Variants of a nanobody against a secretion system sorting domain protein

The target is a secretion system C-terminal sorting domain-containing protein from the Bacteroidota/Chlorobiota group.

Target sequence: MKKLFFFICLLSLSSVSFSQKKESNKNFEVYPNPAIDYLNIKFDGKSNIMNKSFSVHSLIGNKVDITTENLSENTIRISLRDLNSGFYFLSLTDKSTERREIVKFLKIN

Starting nanobody, numbered sequentially rather than by an antibody scheme: EVQLVESGGGLVQPGRSLTLSCAASGSNFEDYLYGWYRQAPGKQRELVAAIFFKWTSYADSVKGRFTISRDNAKNSIYLQMNSLRPEDTALYYCAREGDSPGIMDYWGQGTQVTVSS

Computed backbone of the complex, before any changes:
């Protein structure tokens, strides 16, 4: 793990962890979990999807290449087809506030 | 304050078994993702197994030989290692995800497992 990445992630994660221990209480839902071929992120009607950025990381910390598609105005689908089975972290960052939200999910075959 | 203390390492012969334990302090033990990692000399640290609620995941190199489990009453995570091989020789670490999920923030000091050939 690069020390620079750890330092930056620690600061961000500390803030998000305090606010996000109960993932299902956010203004979005992530499903299914466990997931097979895809993961959906459904935002409530007040969320601005254009202000969100997304990333997925493995438990070792490697960023994973993902592809996304818009299923609707408020729902994004992430393809998991090329990922190995295991646990992953989904990070959603609000570009305007820099607030970061993190959801763990299990990819299965 | 979260602390993780590994125990159960040692010197064993190939083909034998060993159980590692990790005692975790702090509140809400069962809400977090835990993992066992290992690092052999001159190699990068690698994930061996992880557990979250009832779900588990394993590195391909240990599937069928190693089992991760936990005991919520004892705030402990275990790694049962069967059919040990010399390539399993490493310093084994217990880790917990941070208070923000996203990285493994808390690490034990490690327990050494040596499989002599």
């Amino acid at each position: 793990m690069k020390k620079l990445f750890f330092f930056i992630c620690l600061l961000s994660l500390s803030s998000v962890s305090f606010s996000q221990k109960k993932e299902s209480n956010k203004n979005f839902e992530v499903y299914p979990n466990p997931a097979i071929d895809y993961l959906n992120i459904k935002f409530d009607g007040k969320s601005n999807i254009m202000n969100k950025s997304f990333s997925v990381h493995s438990l070792i910390g490697n960023k994973v290449d993902i592809t996304t598609e818009n299923l609707s105005e408020n729902t994004i689908r992430i393809s998991l087809r090329d990922l190995n089975s295991g646990f992953y972290f989904l990070s959603l960052t609000d570009k305007s506030t820099e607030r970061r939200e993190i959801v763990k999910f299990l990819k299965i075959n | 304050e979260v602390q993780l203390v590994e125990s159960g390492g040692g010197l064993v012969q190939p083909g034998r078994s060993l159980t590692l334990s990790c005692a975790a302090s702090g509140s809400n033990f069962e809400d977090y993702l835990y993992g066992w990692y290992r690092q052999a000399p001159g190699k990068q640290r690698e994930l061996v197994a992880a557990i979250f609620f009832k779900w588990t995941s394993y590195a391909d190199s240990v599937k069928g030989r190693f089992t991760i489990s936990r005991d919520n009453a004892k705030n402990s995570i275990y790694l049962q290692m069967n059919s040990l091989r010399p390539e399993d020789t490493a310093l084994y670490y217990c880790a917990r995800e941070g208070d923000s999920p996203g990285i493994m923030d808390y690490w034990g000091q490690g327990t050494q497992v040596t499989v002599s050939s």

All structures and binding effects described here are computed, and none is measured.

The outcome of Y32F with D99S in the binder is a large predicted loss of binding against the starting design, which serves as the template until a variant betters it. Neither Y32 in CDR1 nor D99 in CDR3 steadily contacts the target, and the variant cannot be placed with confidence, so contacts do not explain the loss.

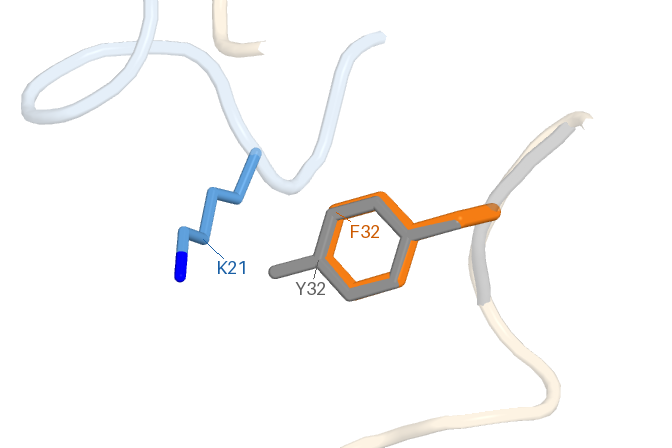
Y32F near target K21, overlaid on the template's pose, with the old side chain gray, the new one orange and target residues blue. Each close-up shows one of several predicted models, with close polar atoms joined by dashes; the text follows the consensus of the predictions, so the two can differ.

If Y32R and I51D are applied, predicted binding falls steeply. I51 in CDR2 only grazes target F87. Charges replacing two largely nonpolar side chains may disturb the nanobody itself, but no reliable complex emerges to show which edit matters.

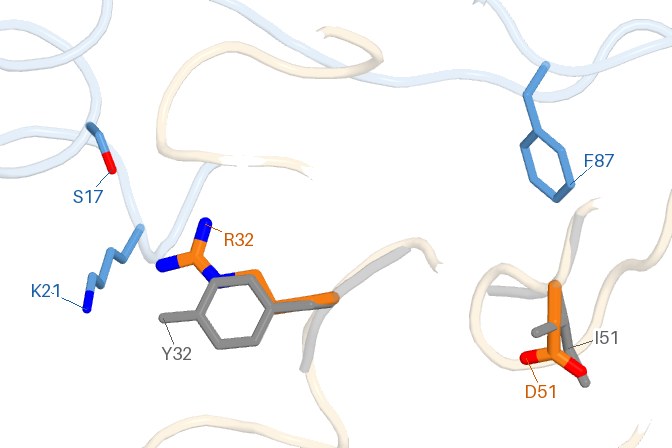
Y32R and I51D on the template's pose, with target S17, K21 and F87.

S100R leaves the binder's modelled hold looser than the template's. The CDR3 serine has no lasting target contact, and the variant's placement is uncertain. A long, positive side chain may sit poorly near the target's own R100.

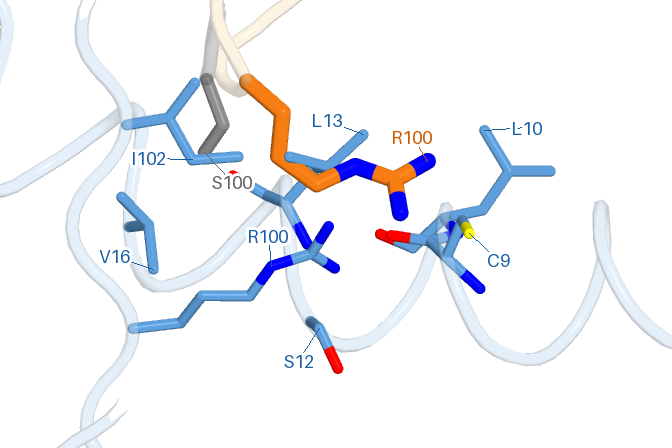
S100R on the template's pose, with target C9, L10, S12, L13, V16, R100 and I102.

The variant with A50Y and T56L is predicted to bind far worse than the template. In CDR2, A50 rests against target F87, while T56 merely brushes it. The variant finds no convincing fit. Tyrosine may be too large for the alanine's place, although the two edits are not separated.

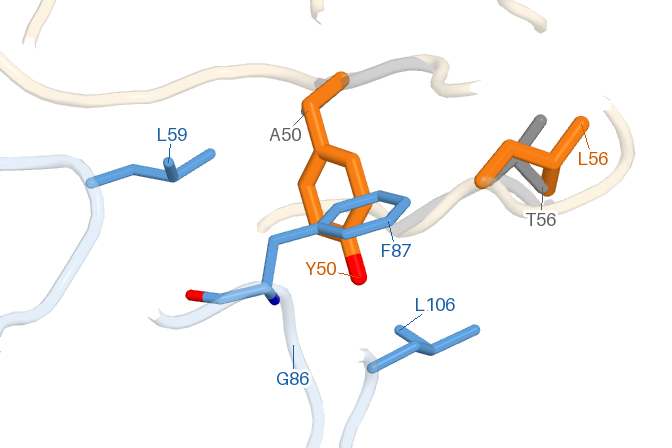
A50Y and T56L on the template's pose, with target L59, G86, F87 and L106.

L33R with D105T seems, by computation, to hurt binding badly. L33 in CDR1 nestles against target L59, F87 and K104, whereas D105 in CDR3 has no steady partner there. Arginine would bring positive charge to two hydrophobic residues and a lysine, a plausible mismatch, though the new contacts are unresolved.

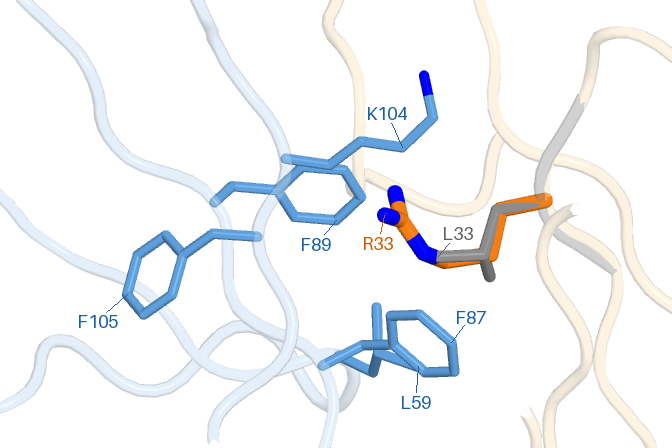
L33R on the template's pose, with target L59, F87, F89, K104 and F105.

The outcome of A50E is a large loss of predicted binding, with no dependable pose. Alanine's methyl group suits the ring of target F87. Glutamate probably needs both more room and more water than this spot offers.

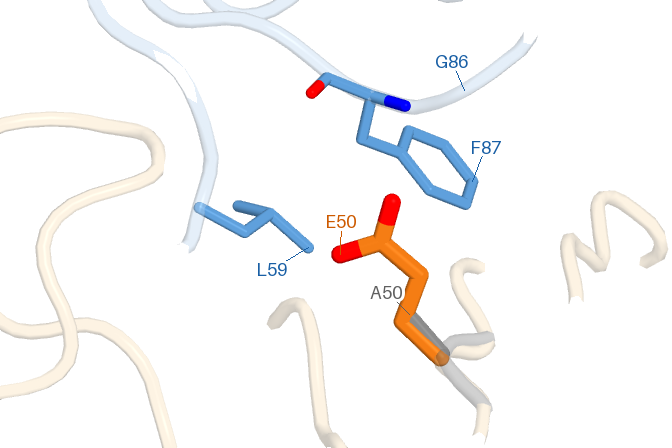
A50E on the template's pose, with target L59, G86 and F87.

If I51F and W55I are applied, binding is expected to drop sharply. W55 in CDR2 lies across target P34, F87 and L106, while I51 hardly reaches F87. Both replacements are hydrophobic, which suggests a problem of shape, but the complex is too uncertain to locate it.

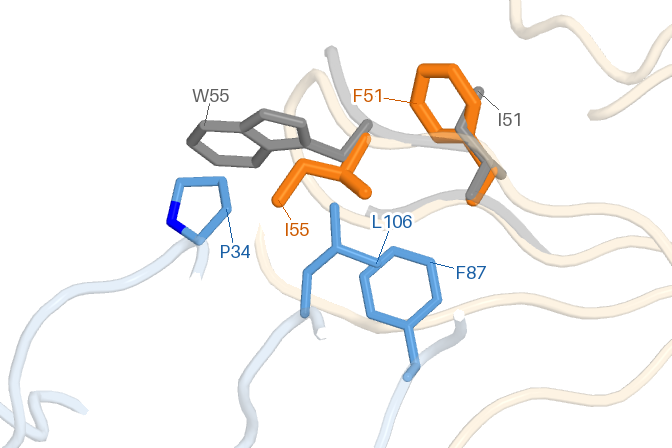
W55I and I51F on the template's pose, with target P34, F87 and L106.

S100G leaves the predicted hold tighter, and this variant becomes the template. Where serine had no steady contact, glycine lightly touches target R100. The pose also shifts, and binder E97, already salt-bridged to target K104, now leans on target F89. Glycine's flexibility may let CDR3 settle more favorably.

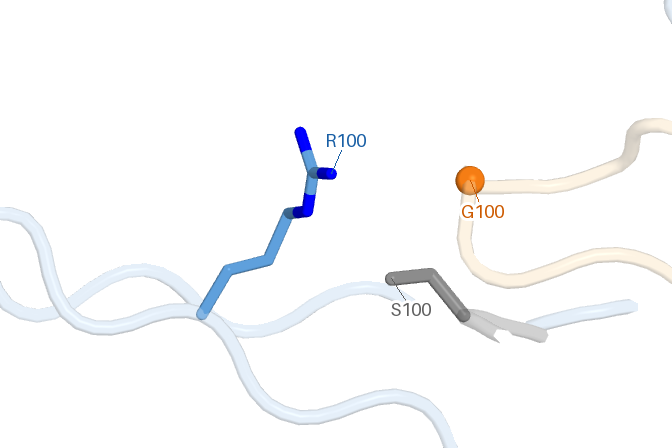
S100G near target R100, with the earlier binder overlaid on the new pose.

The W55G variant is judged about equal to the template in predicted binding and is not kept. Tryptophan's packing against target P34, F87 and L106 dwindles to faint contact with the latter two, while the backbone of binder D31 gains a hydrogen bond to target K104, perhaps in compensation. The large ring appears less essential than its contacts suggest.

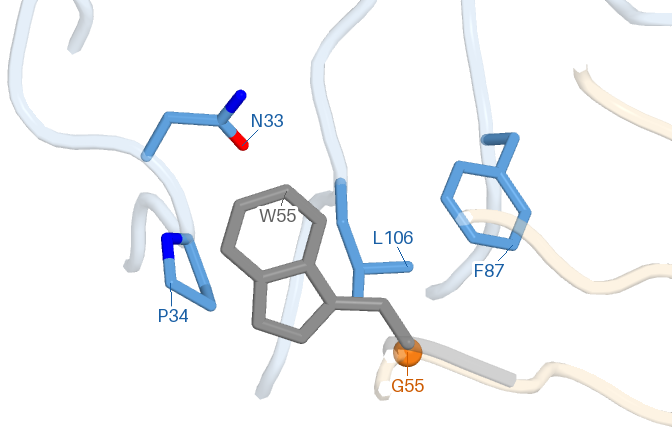
W55G with target N33, P34, F87 and L106.

A50F seems to damage modelled binding severely. An aromatic partner for target F87 might look attractive, yet replacing the alanine leaves no trustworthy pose. Since phenylalanine and glutamate each fail alone, size is the likely constraint.

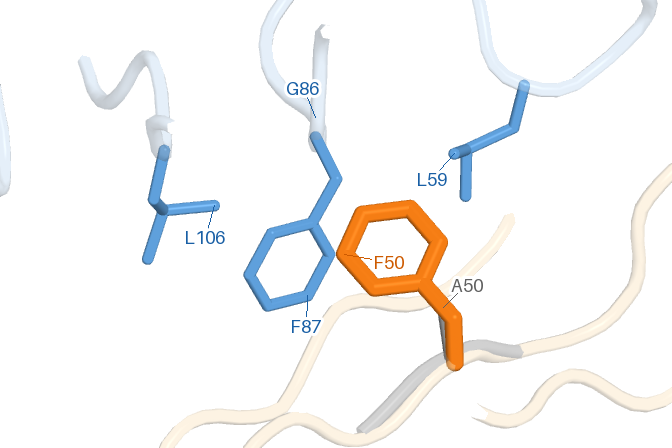
A50F on the template's pose, with target L59, G86, F87 and L106.

The outcome of L33W with T56H is a large computed loss of binding. Leucine fits among target L59, F87 and K104, and T56 skims target F87 and L106. Tryptophan may overfill the leucine's space, but without a clear pose the histidine cannot be excluded as a cause.

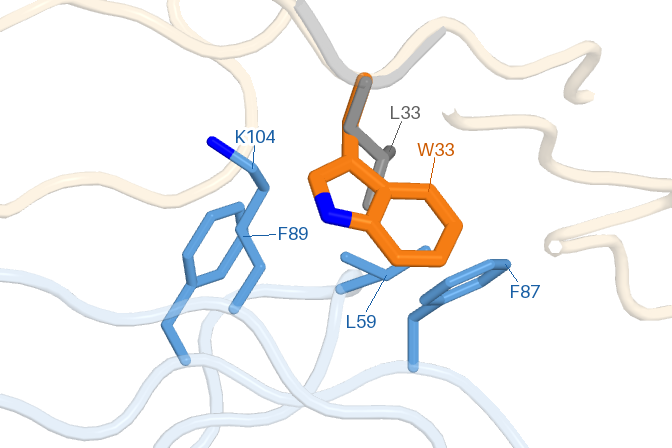
L33W on the template's pose, with target L59, F87, F89 and K104.

If I51Y and W55V are applied, predicted binding goes far down, and the binder's placement becomes uncertain. Because glycine is tolerated at 55, losing tryptophan's contacts is an incomplete explanation. An aromatic residue at 51 or a beta-branched one at 55 may distort CDR2, and the earlier I51F and W55I pair shares both features.

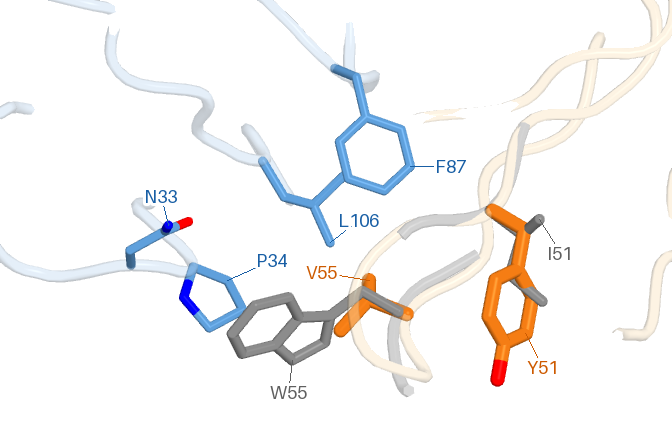
W55V and I51Y on the template's pose, with target N33, P34, F87 and L106.

A50F with G102N leaves the expected hold much looser, without a well-defined complex. G102 in CDR3 makes only glancing contact with target F89 in the template. A50F alone already causes a large loss, presumably by crowding target F87, so little can be learned about the asparagine.

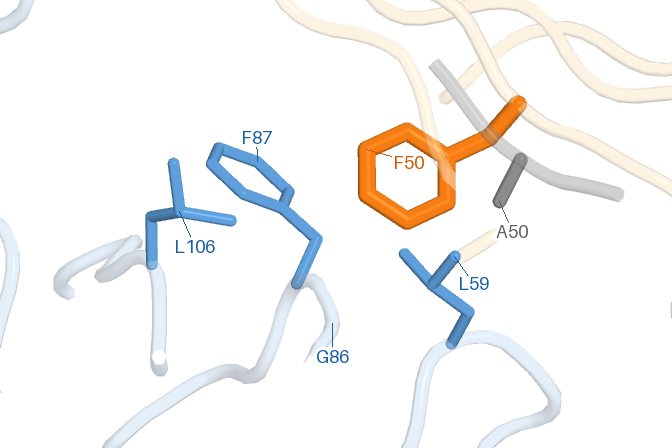
A50F with target L59, G86, F87 and L106.

The variant with F52Y and I103G is predicted to bind better, and both edits enter the template. Y52 in CDR2 keeps phenylalanine's packing against target F87 and K104. In CDR3, I103 only grazed target F89, whereas G103 lightly meets target S58, L59, G61 and F89. The backbone of binder D31 also gains a hydrogen bond to target K104. Removing bulk may let the loop approach more closely, though neither edit can be credited alone.

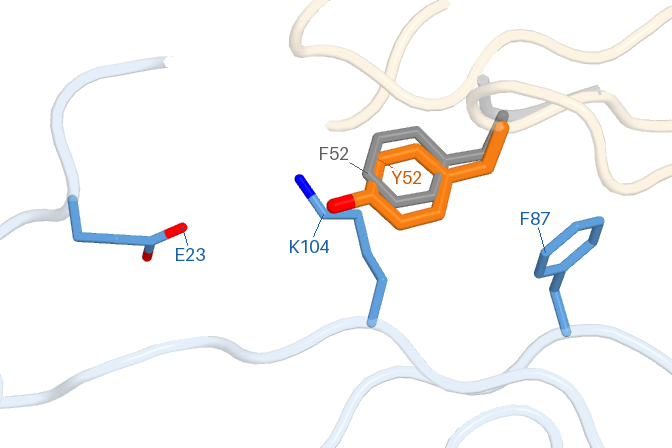
F52Y with target E23, F87 and K104.

T56A seems neutral for predicted binding and is not carried forward. Alanine skims target F87 and L106 just as threonine does, which suggests that the hydroxyl contributes little.

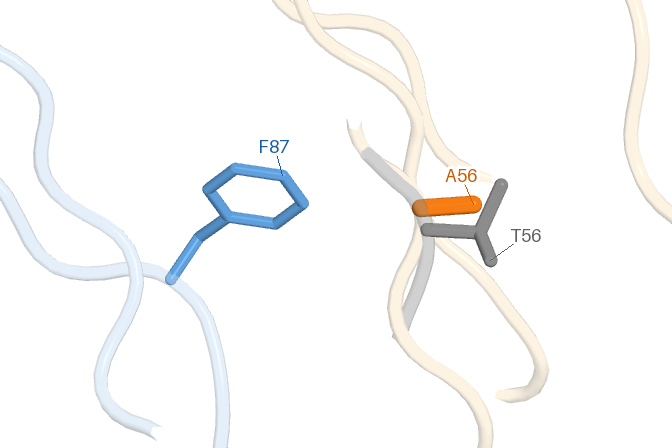
T56A with target F87.

The outcome of S57T with E97Y is a large predicted loss of binding. Position 57 still rests on target F87, and Y97 keeps contact with target F89, but the packing and salt bridge with target K104 disappear. So do the hydrogen bonds from binder D31 to K104 and from binder Y37 to the backbone of target L59. The missing charge pair is a likely contributor, though S57T may share the blame.

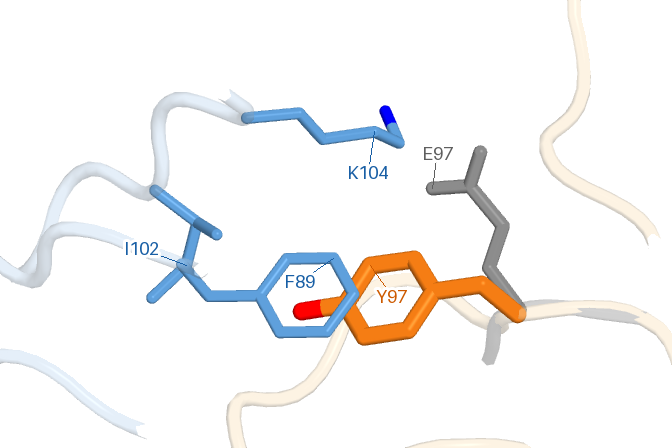
E97Y with target F89, I102 and K104, the earlier binder overlaid on the new pose.

If G100S and P101Q are applied, modelled binding goes up, and the variant becomes the template. Serine, like glycine, just brushes target I102. Proline's packing against target R100 gives way to a backbone hydrogen bond between Q101 and that residue, while the bond from binder D31 to target K104 is lost. Serine was less favorable than glycine beside proline, so replacing the rigid proline may remove the need for a flexible neighbor.

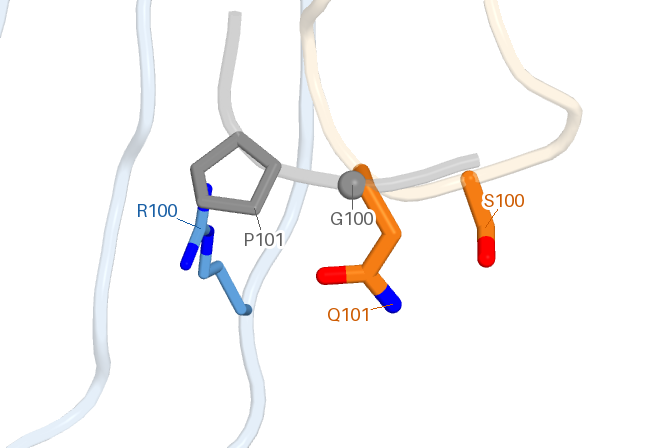
P101Q and G100S with target R100, the earlier binder overlaid on the new pose.

Y52Q with S57T leaves the computed hold far looser. Q52 still meets target F87 and hydrogen-bonds to target K104, and T57 lies against target G86 and F87. However, the pose shifts, parting binder W55 from target F87 and binder M104 from target F89. The new polar contact apparently cannot repay the lost hydrophobic packing.

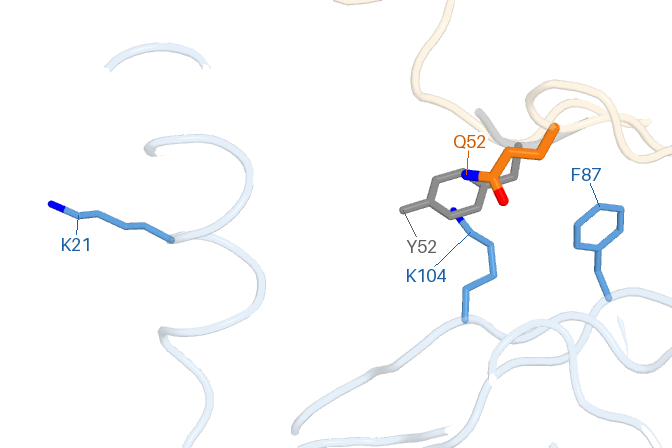
Y52Q with target K21, F87 and K104.

The variant with Y52E and E97F is judged far worse in predicted binding. E52 stays against target F87 and takes over the salt bridge to target K104, while F97 contacts target L59, F89, I102 and K104. Again the pose moves, and binder W55 and M104 lose the same aromatic partners. Exchanging the places of acid and ring seems to preserve the chemistry but spoil the geometry.

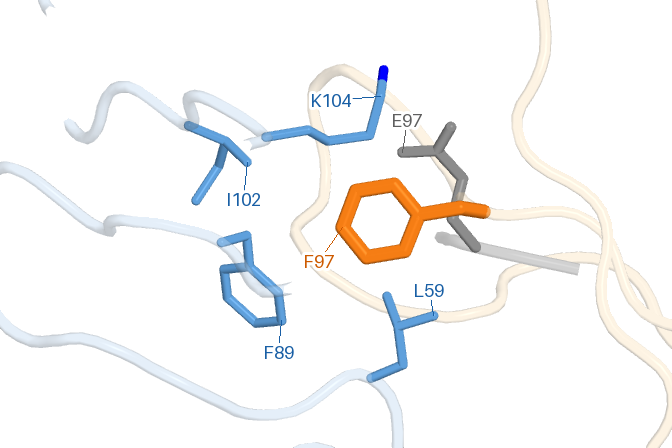
E97F with target L59, F89, I102 and K104.

The best design overall is the template formed by G100S and P101Q. It differs from the start by F52Y, P101Q and I103G, with position 100 back to serine. It is predicted to bind far better than the start, with a confidently modelled interface.

Final sequence: EVQLVESGGGLVQPGRSLTLSCAASGSNFEDYLYGWYRQAPGKQRELVAAIYFKWTSYADSVKGRFTISRDNAKNSIYLQMNSLRPEDTALYYCAREGDSQGGMDYWGQGTQVTVSS

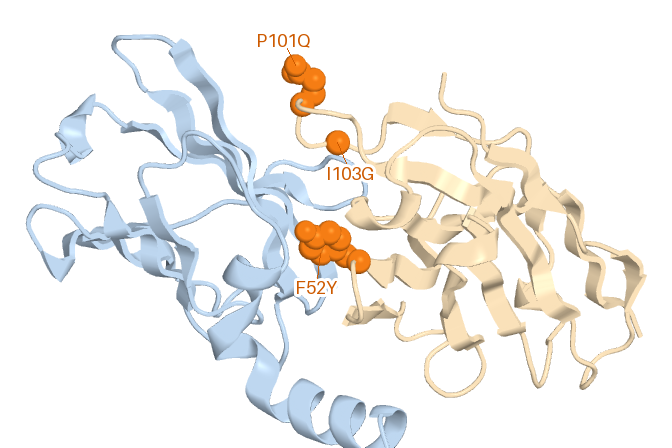
The final complex, with the target pale blue, the binder pale orange and the side chains that differ from the start as orange spheres.

The predictions favor a binder that covers the target's hydrophobic L59, F87 and F89 while pairing with its K104. Around F87, this means leucine at binder position 33, a small alanine at 50, an aromatic ring at 52 and serine at 57. Glutamate at 97 supplies the salt bridge and joins binder M104 against F89, while framework Y37 and L47 engage the backbone and side of L59. W55 covers target P34, F87 and L106, although glycine is tolerated there, as is alanine at 56. In CDR3, the favored combination has Q101 hydrogen-bonded to target R100 and glycine at 103.

The predictions most clearly disfavor bulk at binder position 50 and, less severely, arginine at 100. Paired edits also advise against large or charged replacements at 33 and 51, changes to Y32, threonine at 57, and giving up the ring at 52 or the acid at 97, even when the substitute makes new contacts of its own.